Engineer: What is the target, and where does the binder sit?

Analyst: It is a PepSY domain-containing protein from Lactobacillaceae. The binder, an antibody Fv, sits against several strands, a helix end and neighbouring loops. All structures and outcomes here are computed, and none has experimental support.

Engineer: The target sequence is MGNLATVTPAETMKLVSLFRKNGFRGEYASIAHCETGGEDYTVVMVDAKTSVKGLFHASLADHTIQFQHVITN

The starting Fv is VH: QVQLQQPGAELVKPGASVKLSCKASGYSFKYSDFNWVKQRPGQGLEWIGNVKPYRNTINYNEKFKNKATLTVDTSSSTAYMQLSSLTSDDSAFYYCVRNYPNGLRYWGQGTLVTVSA VL: EIVMTQAAPSVPVTPGESVSISCRSSKSLLQYFGLTLLNWFLQRPGQSPQLLIYRISMRASGVPDRFSGSGSETAFTLRTSRVEAEDVGVYYCMQGVEYPYTFGSGTKLELK

The two are predicted to dock like this:
Amino acid sequence: MGNLATVTPAETMKLVSLFRKNGFRGEYASIAHCETGGEDYTVVMVDAKTSVKGLFHASLADHTIQFQHVITN
Amino acid sequence: QVQLQQPGAELVKPGASVKLSCKASGYSFKYSDFNWVKQRPGQGLEWIGNVKPYRNTINYNEKFKNKATLTVDTSSSTAYMQLSSLTSDDSAFYYCVRNYPNGLRYWGQGTLVTVSA
Amino acid sequence: EIVMTQAAPSVPVTPGESVSISCRSSKSLLQYFGLTLLNWFLQRPGQSPQLLIYRISMRASGVPDRFSGSGSETAFTLRTSRVEAEDVGVYYCMQGVEYPYTFGSGTKLELK
Repeated sequence: MGNLATVTPAETMKLVSLFRKNGFRGEYASIAHCETGGEDYTVVMVDAKTSVKGLFHASLADHTIQFQHVITN
Repeated sequence: QVQLQQPGAELVKPGASVKLSCKASGYSFKYSDFNWVKQRPGQGLEWIGNVKPYRNTINYNEKFKNKATLTVDTSSSTAYMQLSSLTSDDSAFYYCVRNYPNGLRYWGQGTLVTVSA
Repeated sequence: EIVMTQAAPSVPVTPGESVSISCRSSKSLLQYFGLTLLNWFLQRPGQSPQLLIYRISMRASGVPDRFSGSGSETAFTLRTSRVEAEDVGVYYCMQGVEYPYTFGSGTKLELK
């Protein structure tokens, strides 16, 4: 066993709300826990205008979002 | 309580190298970016580069690519910058800056490097 | 690289006065996802820089509400109302949109 728990619809809704409250815009390509049992998430957004993907770290506990970098293929 | 601990001063000779340390405490070393900023006394700020520990990525300002070498040691929560081939132009304050959660949020007190014969 | 210009090298003020500090970028800082990484720092005499404002208008934790930021794509303003003695120092803007990150040259706020 060692799989990260799946992000629930409730967590997704809270994260999307947090991103929108902070003015971030885009589509959500993935949302995952950073580690088992953690309250931290990695979020991949796709910019609607450019299709550029960006990696974010978010904490629901701290209500924080940090842009990490653009994802280049 | 996030703290970045840097030595206060380093006195070095021209042509030598120095390795500056930045010990981080508090939350999440892994998801922080560690940035280095140069400020000559009475002058403005220059970004040198950063290290992102979670993917071990390093980005340099081209001006410093042949002067500075950035590393991190995640086991000790310490970021390092080595400055090589020191000249009087390298005499400055060097700040370590933690970029988490809100941009260049946490600044060390800086290390004053003095290059003198 | 993006050049950040602070046209005023210093601004003399009287305590209690409101003041605005301007910063312009050579390129639009509008980025993906609605993200605009324009920050403001205060460096008080003998101290390291302190983050005041991030993403144009967000006050950092512990920063008094008399500080505010505004702006758009290439033109940005930091405003402080009712200036206090502790507000003396050099104010820098910075872009974090693309490498290398760059700072403005600074605007010194001085008491008259």

What touches what?

Analyst: H: and L: mark the heavy and light chains, each numbered sequentially, and unprefixed residues are the target's. CDR-H3 lies along the strand carrying T64 and Q66, while H:Y31 meets C34 and H57. In CDR-L1, L:Y32 and L:F33 pack around D47 and V52. In CDR-L2, L:R55 reaches N22 and F24.

Engineer: The first step is H:P101N, in CDR-H3. True or false: it would outperform the starting design.

Analyst: True, it is predicted to bind better. Proline rests against T64 but has no backbone NH to donate. Asparagine pairs backbone to backbone with I65 and adds a side-chain hydrogen bond to that backbone, which plausibly suits an exposed strand edge. H:F29 also gains contacts, though hydrogen bonds from H:K52, H:N99 and H:Y100 go. This becomes the running best.

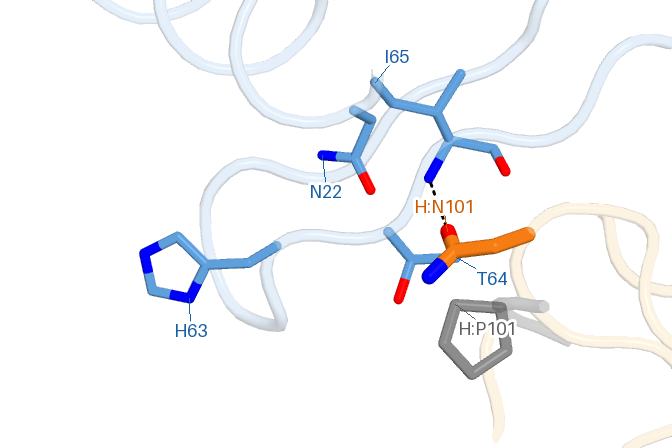
H:P101N beside N22, H63, T64 and I65, with the old side chain gray, the new one orange and target residues blue. Dashes in these pictures mark polar contacts in a single prediction; a bond that most other predictions lack is treated as absent in the text.

Engineer: How does H:N102H, next door, alter recognition of the target?

Analyst: Predicted recognition worsens. Asparagine packs against Q66 and F67 and hydrogen-bonds to the F67 backbone. Histidine keeps all that and reaches F24, so the local contacts don't explain the decline. Elsewhere, H:F29 leaves H57, S59 and T64.

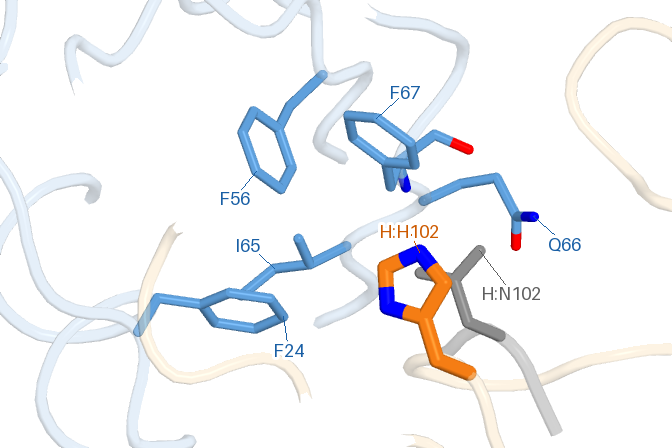
H:N102H with F24, F56, I65, Q66 and F67.

Engineer: Is H:Y100F predicted to bind more strongly?

Analyst: No, it appears comparable. Both rings lie against T64, and tyrosine's bond to H57 is already absent from the running best. The hydroxyl seems dispensable.

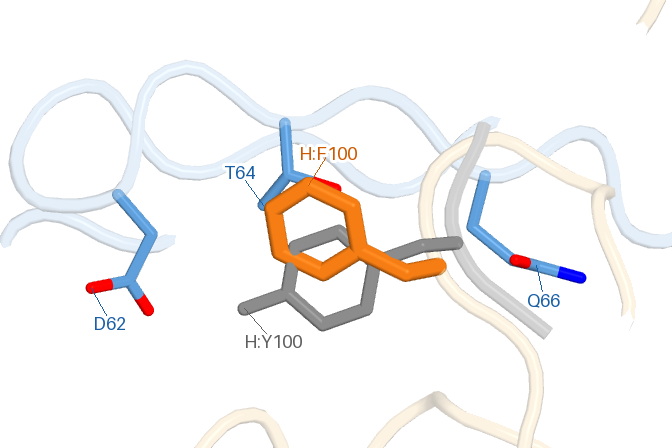
H:Y100F near D62, T64 and Q66.

Engineer: True or false: H:Y54S, in CDR-H2, would beat the running best.

Analyst: False, the two are predicted to tie. Tyrosine packs against H57, whereas the short serine makes no lasting contact. That suggests this ring contributes little.

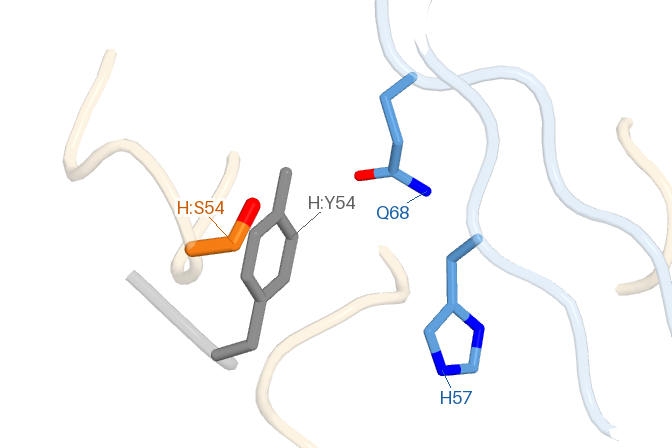
H:Y54S alongside H57 and Q68.

Engineer: What does H:N102V do to recognition?

Analyst: It worsens in the prediction. Valine gives up asparagine's packing on Q66 and F67 and its bond to the F67 backbone. A short, branched, nonpolar side chain may be unable to reach this surface. H:N99 regains its bond to Q66, but H:N102 stays.

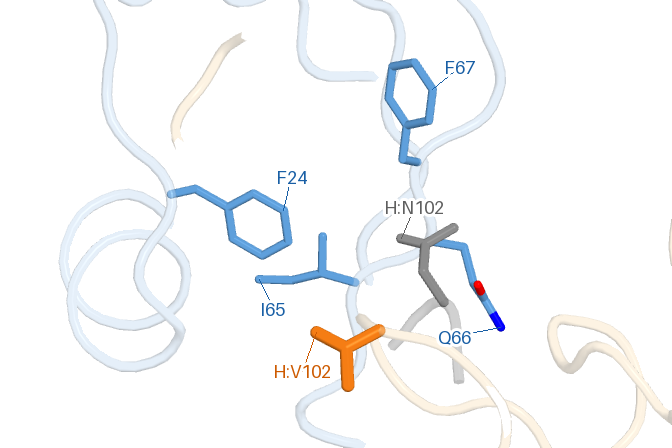
H:N102V facing F24, I65, Q66 and F67.

Engineer: Is L:R55G expected to strengthen binding?

Analyst: No, it looks comparable. Arginine's hydrogen bond to the N22 backbone and its packing on F24 both disappear. Meanwhile H:N101 meets N22, H:N102 meets F24 and H:R55 meets H69, so the heavy chain may be compensating.

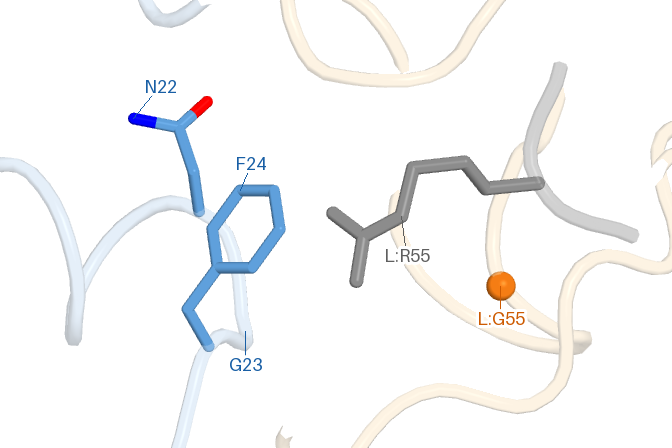
L:R55G next to N22, G23 and F24.

Engineer: True or false: H:N102F would outperform the running best.

Analyst: False, the prediction is a tie. Phenylalanine loses the F67 hydrogen bond but packs against F24, I65 and Q66, and new bonds form from H:Y31 to Q66 and H:R55 to Q68. These gains may offset the loss. Since histidine keeps the F67 bond and fares worse, that bond alone cannot explain this position.

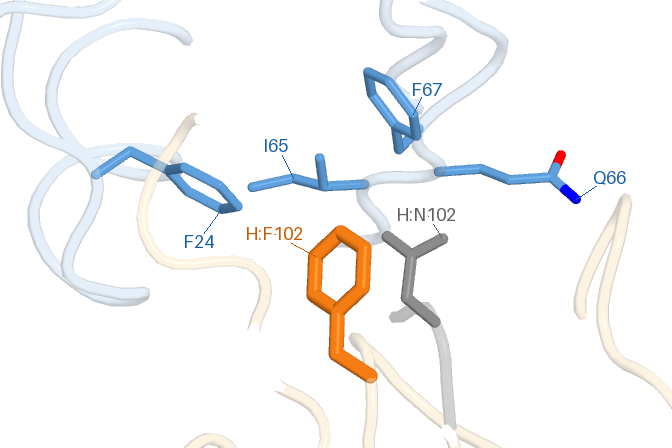
H:N102F among F24, I65, Q66 and F67.

Engineer: How does H:N101G affect recognition?

Analyst: Predicted recognition is unchanged. Glycine only grazes I65 and Q66, without asparagine's bonds to I65, while H:Y54 gains a bond to Q68. So the I65 bonds may not be the whole reason asparagine beats proline. Releasing proline's backbone constraint could matter too.

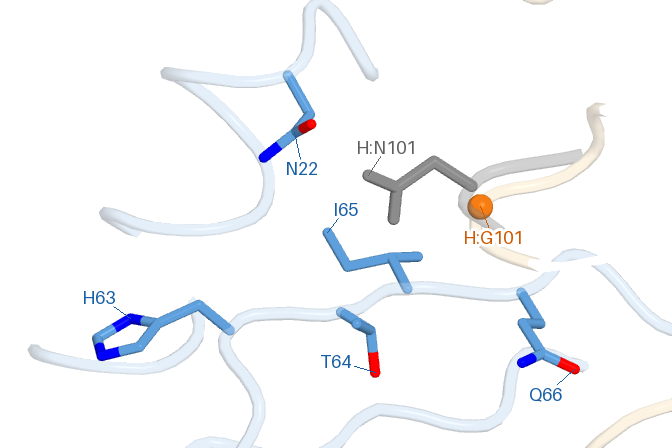
H:N101G with N22, H63, T64, I65 and Q66.

Engineer: Is L:F33V predicted to bind more tightly?

Analyst: No, it appears to bind more weakly. Phenylalanine fills a broad pocket that includes M45, V46, V52, G54, F56 and F67. Valine keeps the backbone bonds to R25 and D47 but packs only against those two and F56. The likely cost is leaving a largely hydrophobic pocket underfilled.

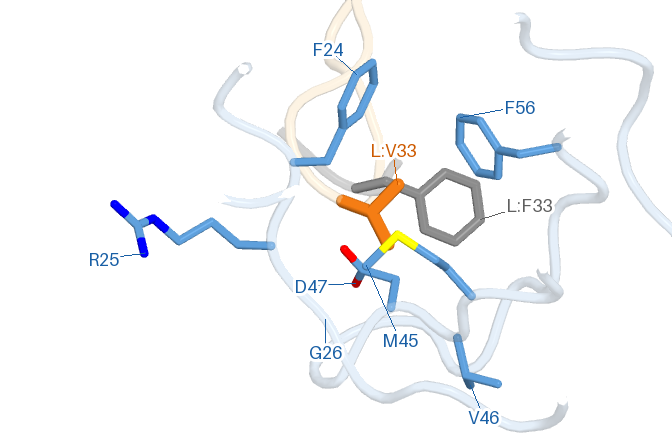
L:F33V amid F24, R25, G26, M45, V46, D47 and F56.

Engineer: True or false: H:Y31F, in CDR-H1, would improve on the running best.

Analyst: False, they are expected to tie. Either ring packs against C34, D40 and H57. The hydrogen bond to Q68 comes from the binder's backbone, so it survives removal of the hydroxyl.

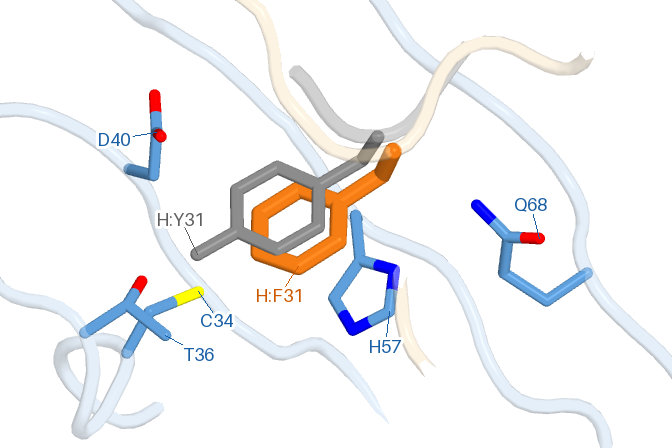
H:Y31F beside C34, T36, D40, H57 and Q68.

Engineer: How does L:R55N change recognition?

Analyst: Predicted recognition improves. Asparagine only brushes N22 and G23, giving up arginine's contacts with N22 and F24. The gains lie elsewhere: H:K52 bonds to the F67 backbone, H:N99 bonds to Q66, and H:N101 packs against N22. A shorter, neutral residue may let the heavy chain settle, though glycine's tie suggests that removing bulk is not enough. L:R55N joins H:P101N in the running best.

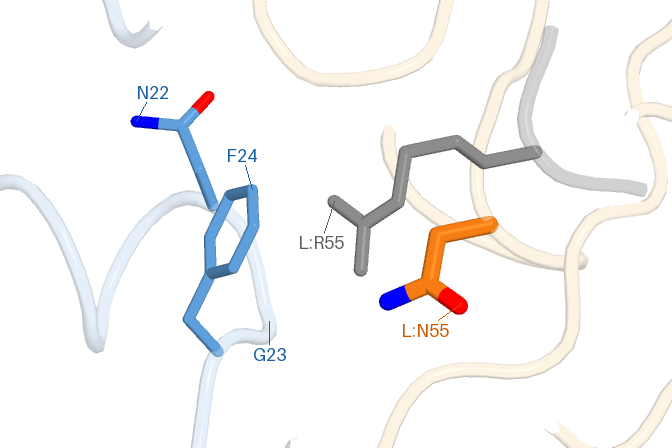
L:R55N near N22, G23 and F24.

Engineer: Is H:N101M predicted to bind more strongly than that?

Analyst: No, it appears comparable. Methionine cannot make asparagine's side-chain bonds to N22 and I65, but it keeps the backbone pairing with I65 and packs against N22, T64 and I65. Packing seems able to substitute for polar contacts here.

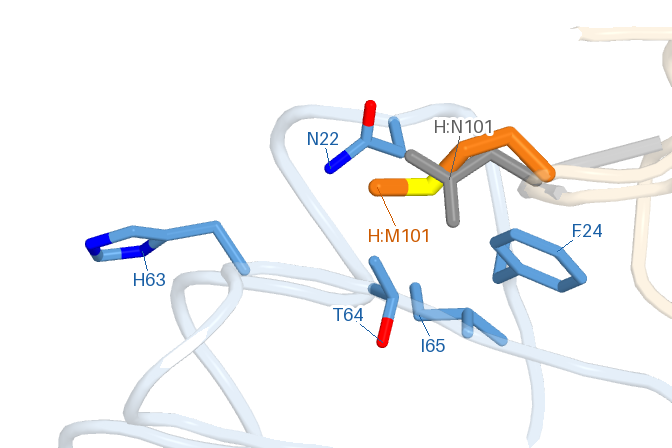
H:N101M with N22, F24, H63, T64 and I65.

Engineer: True or false: L:M58K, in CDR-L2, would outperform the running best.

Analyst: False, it is predicted to underperform. Methionine lightly touches K21, N22 and G23, and lysine only G23. L:Y54 loses its packing on N22, and H:Y31 and H:K52 lose bonds to Q68 and F67. A positive charge near K21 may be unwelcome, though such faint contacts leave the cause uncertain.

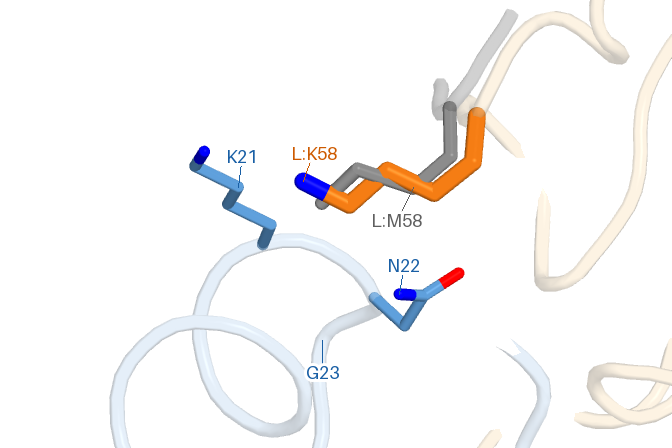
L:M58K by K21, N22 and G23.

Engineer: How does L:Q31F, in CDR-L1, alter recognition?

Analyst: It improves in the prediction. Glutamine has no persistent contact with the target, while phenylalanine packs against F67. Covering that aromatic side chain with another ring probably extends the hydrophobic patch beside L:F33, even though L:Y54 stops packing on N22. The running best now includes L:Q31F.

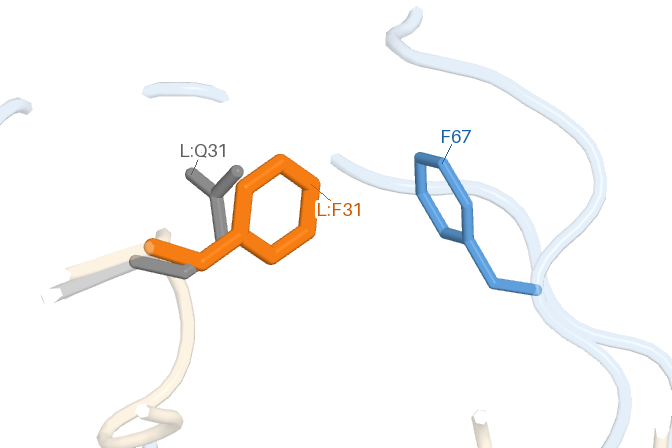
L:Q31F with F67.

Engineer: Is L:N55R, restoring the arginine, predicted to strengthen binding?

Analyst: No, it appears weaker. Where asparagine hardly touches the target, arginine regains its bond to the N22 backbone, but L:Y54 and L:M58 lose their contacts with N22. The long side chain may displace its neighbours, so an extra direct bond need not help. Asparagine stays.

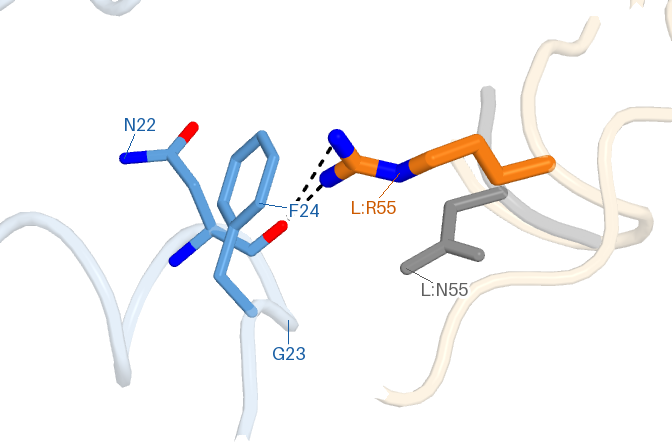
L:N55R facing N22, G23 and F24.

Engineer: True or false: H:N99T, in CDR-H3, would beat the running best.

Analyst: False, a tie is predicted. Asparagine's backbone bonds to Q66, while threonine only skims it. H:Y27 also leaves T64, and H:K52 loses its bond to the Q68 backbone. None of these contacts seems decisive.

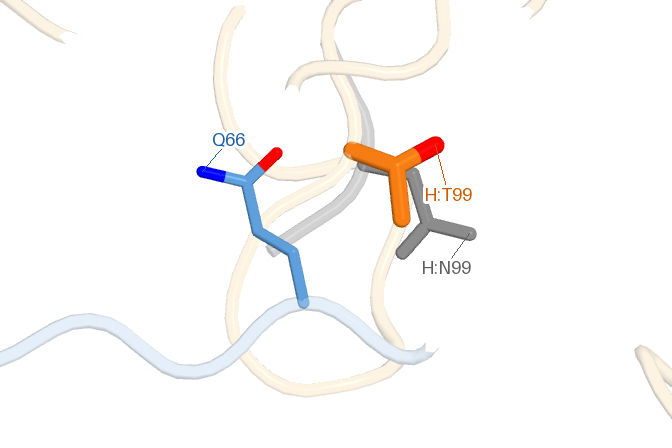
H:N99T beside Q66.

Engineer: Which design comes out best overall?

Analyst: The one carrying H:P101N + L:R55N + L:Q31F. It is predicted to bind far better than the start, with a confidently modelled interface. Its sequence is VH: QVQLQQPGAELVKPGASVKLSCKASGYSFKYSDFNWVKQRPGQGLEWIGNVKPYRNTINYNEKFKNKATLTVDTSSSTAYMQLSSLTSDDSAFYYCVRNYNNGLRYWGQGTLVTVSA VL: EIVMTQAAPSVPVTPGESVSISCRSSKSLLFYFGLTLLNWFLQRPGQSPQLLIYNISMRASGVPDRFSGSGSETAFTLRTSRVEAEDVGVYYCMQGVEYPYTFGSGTKLELK

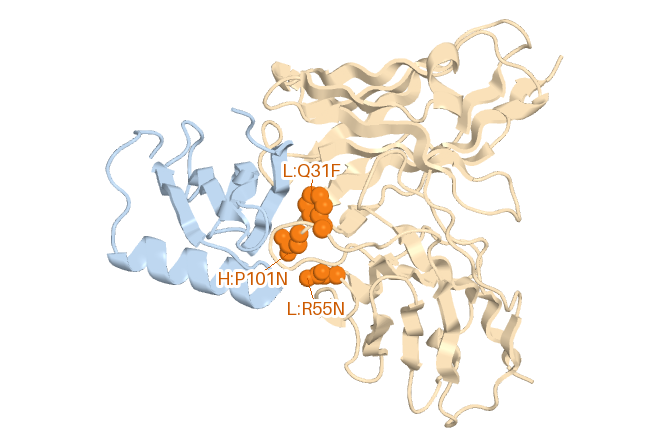
The whole final complex, with the target pale blue, the binder pale orange and side chains that differ from the start as orange spheres.

Engineer: What does this target want from a binder?

Analyst: The predictions favor an aromatic CDR-L1: a large ring at L:33 filling the pocket by M45, V46 and F56, and another at L:31 against F67. L:Y32 packs alongside, though it is never varied. Along the strand from T64 to Q68, they favor asparagine over proline at H:101, with glycine or methionine doing about as well, and asparagine or phenylalanine at H:102. Near N22, they favor a small, neutral amide at L:55 and methionine at L:58.

The hydroxyls of H:Y31 and H:Y100, the ring of H:Y54 and the amide of H:N99 appear optional. The predictions argue against shrinking L:F33 to valine, placing histidine or valine at H:102, and bringing arginine at L:55 or lysine at L:58 up to the helix end.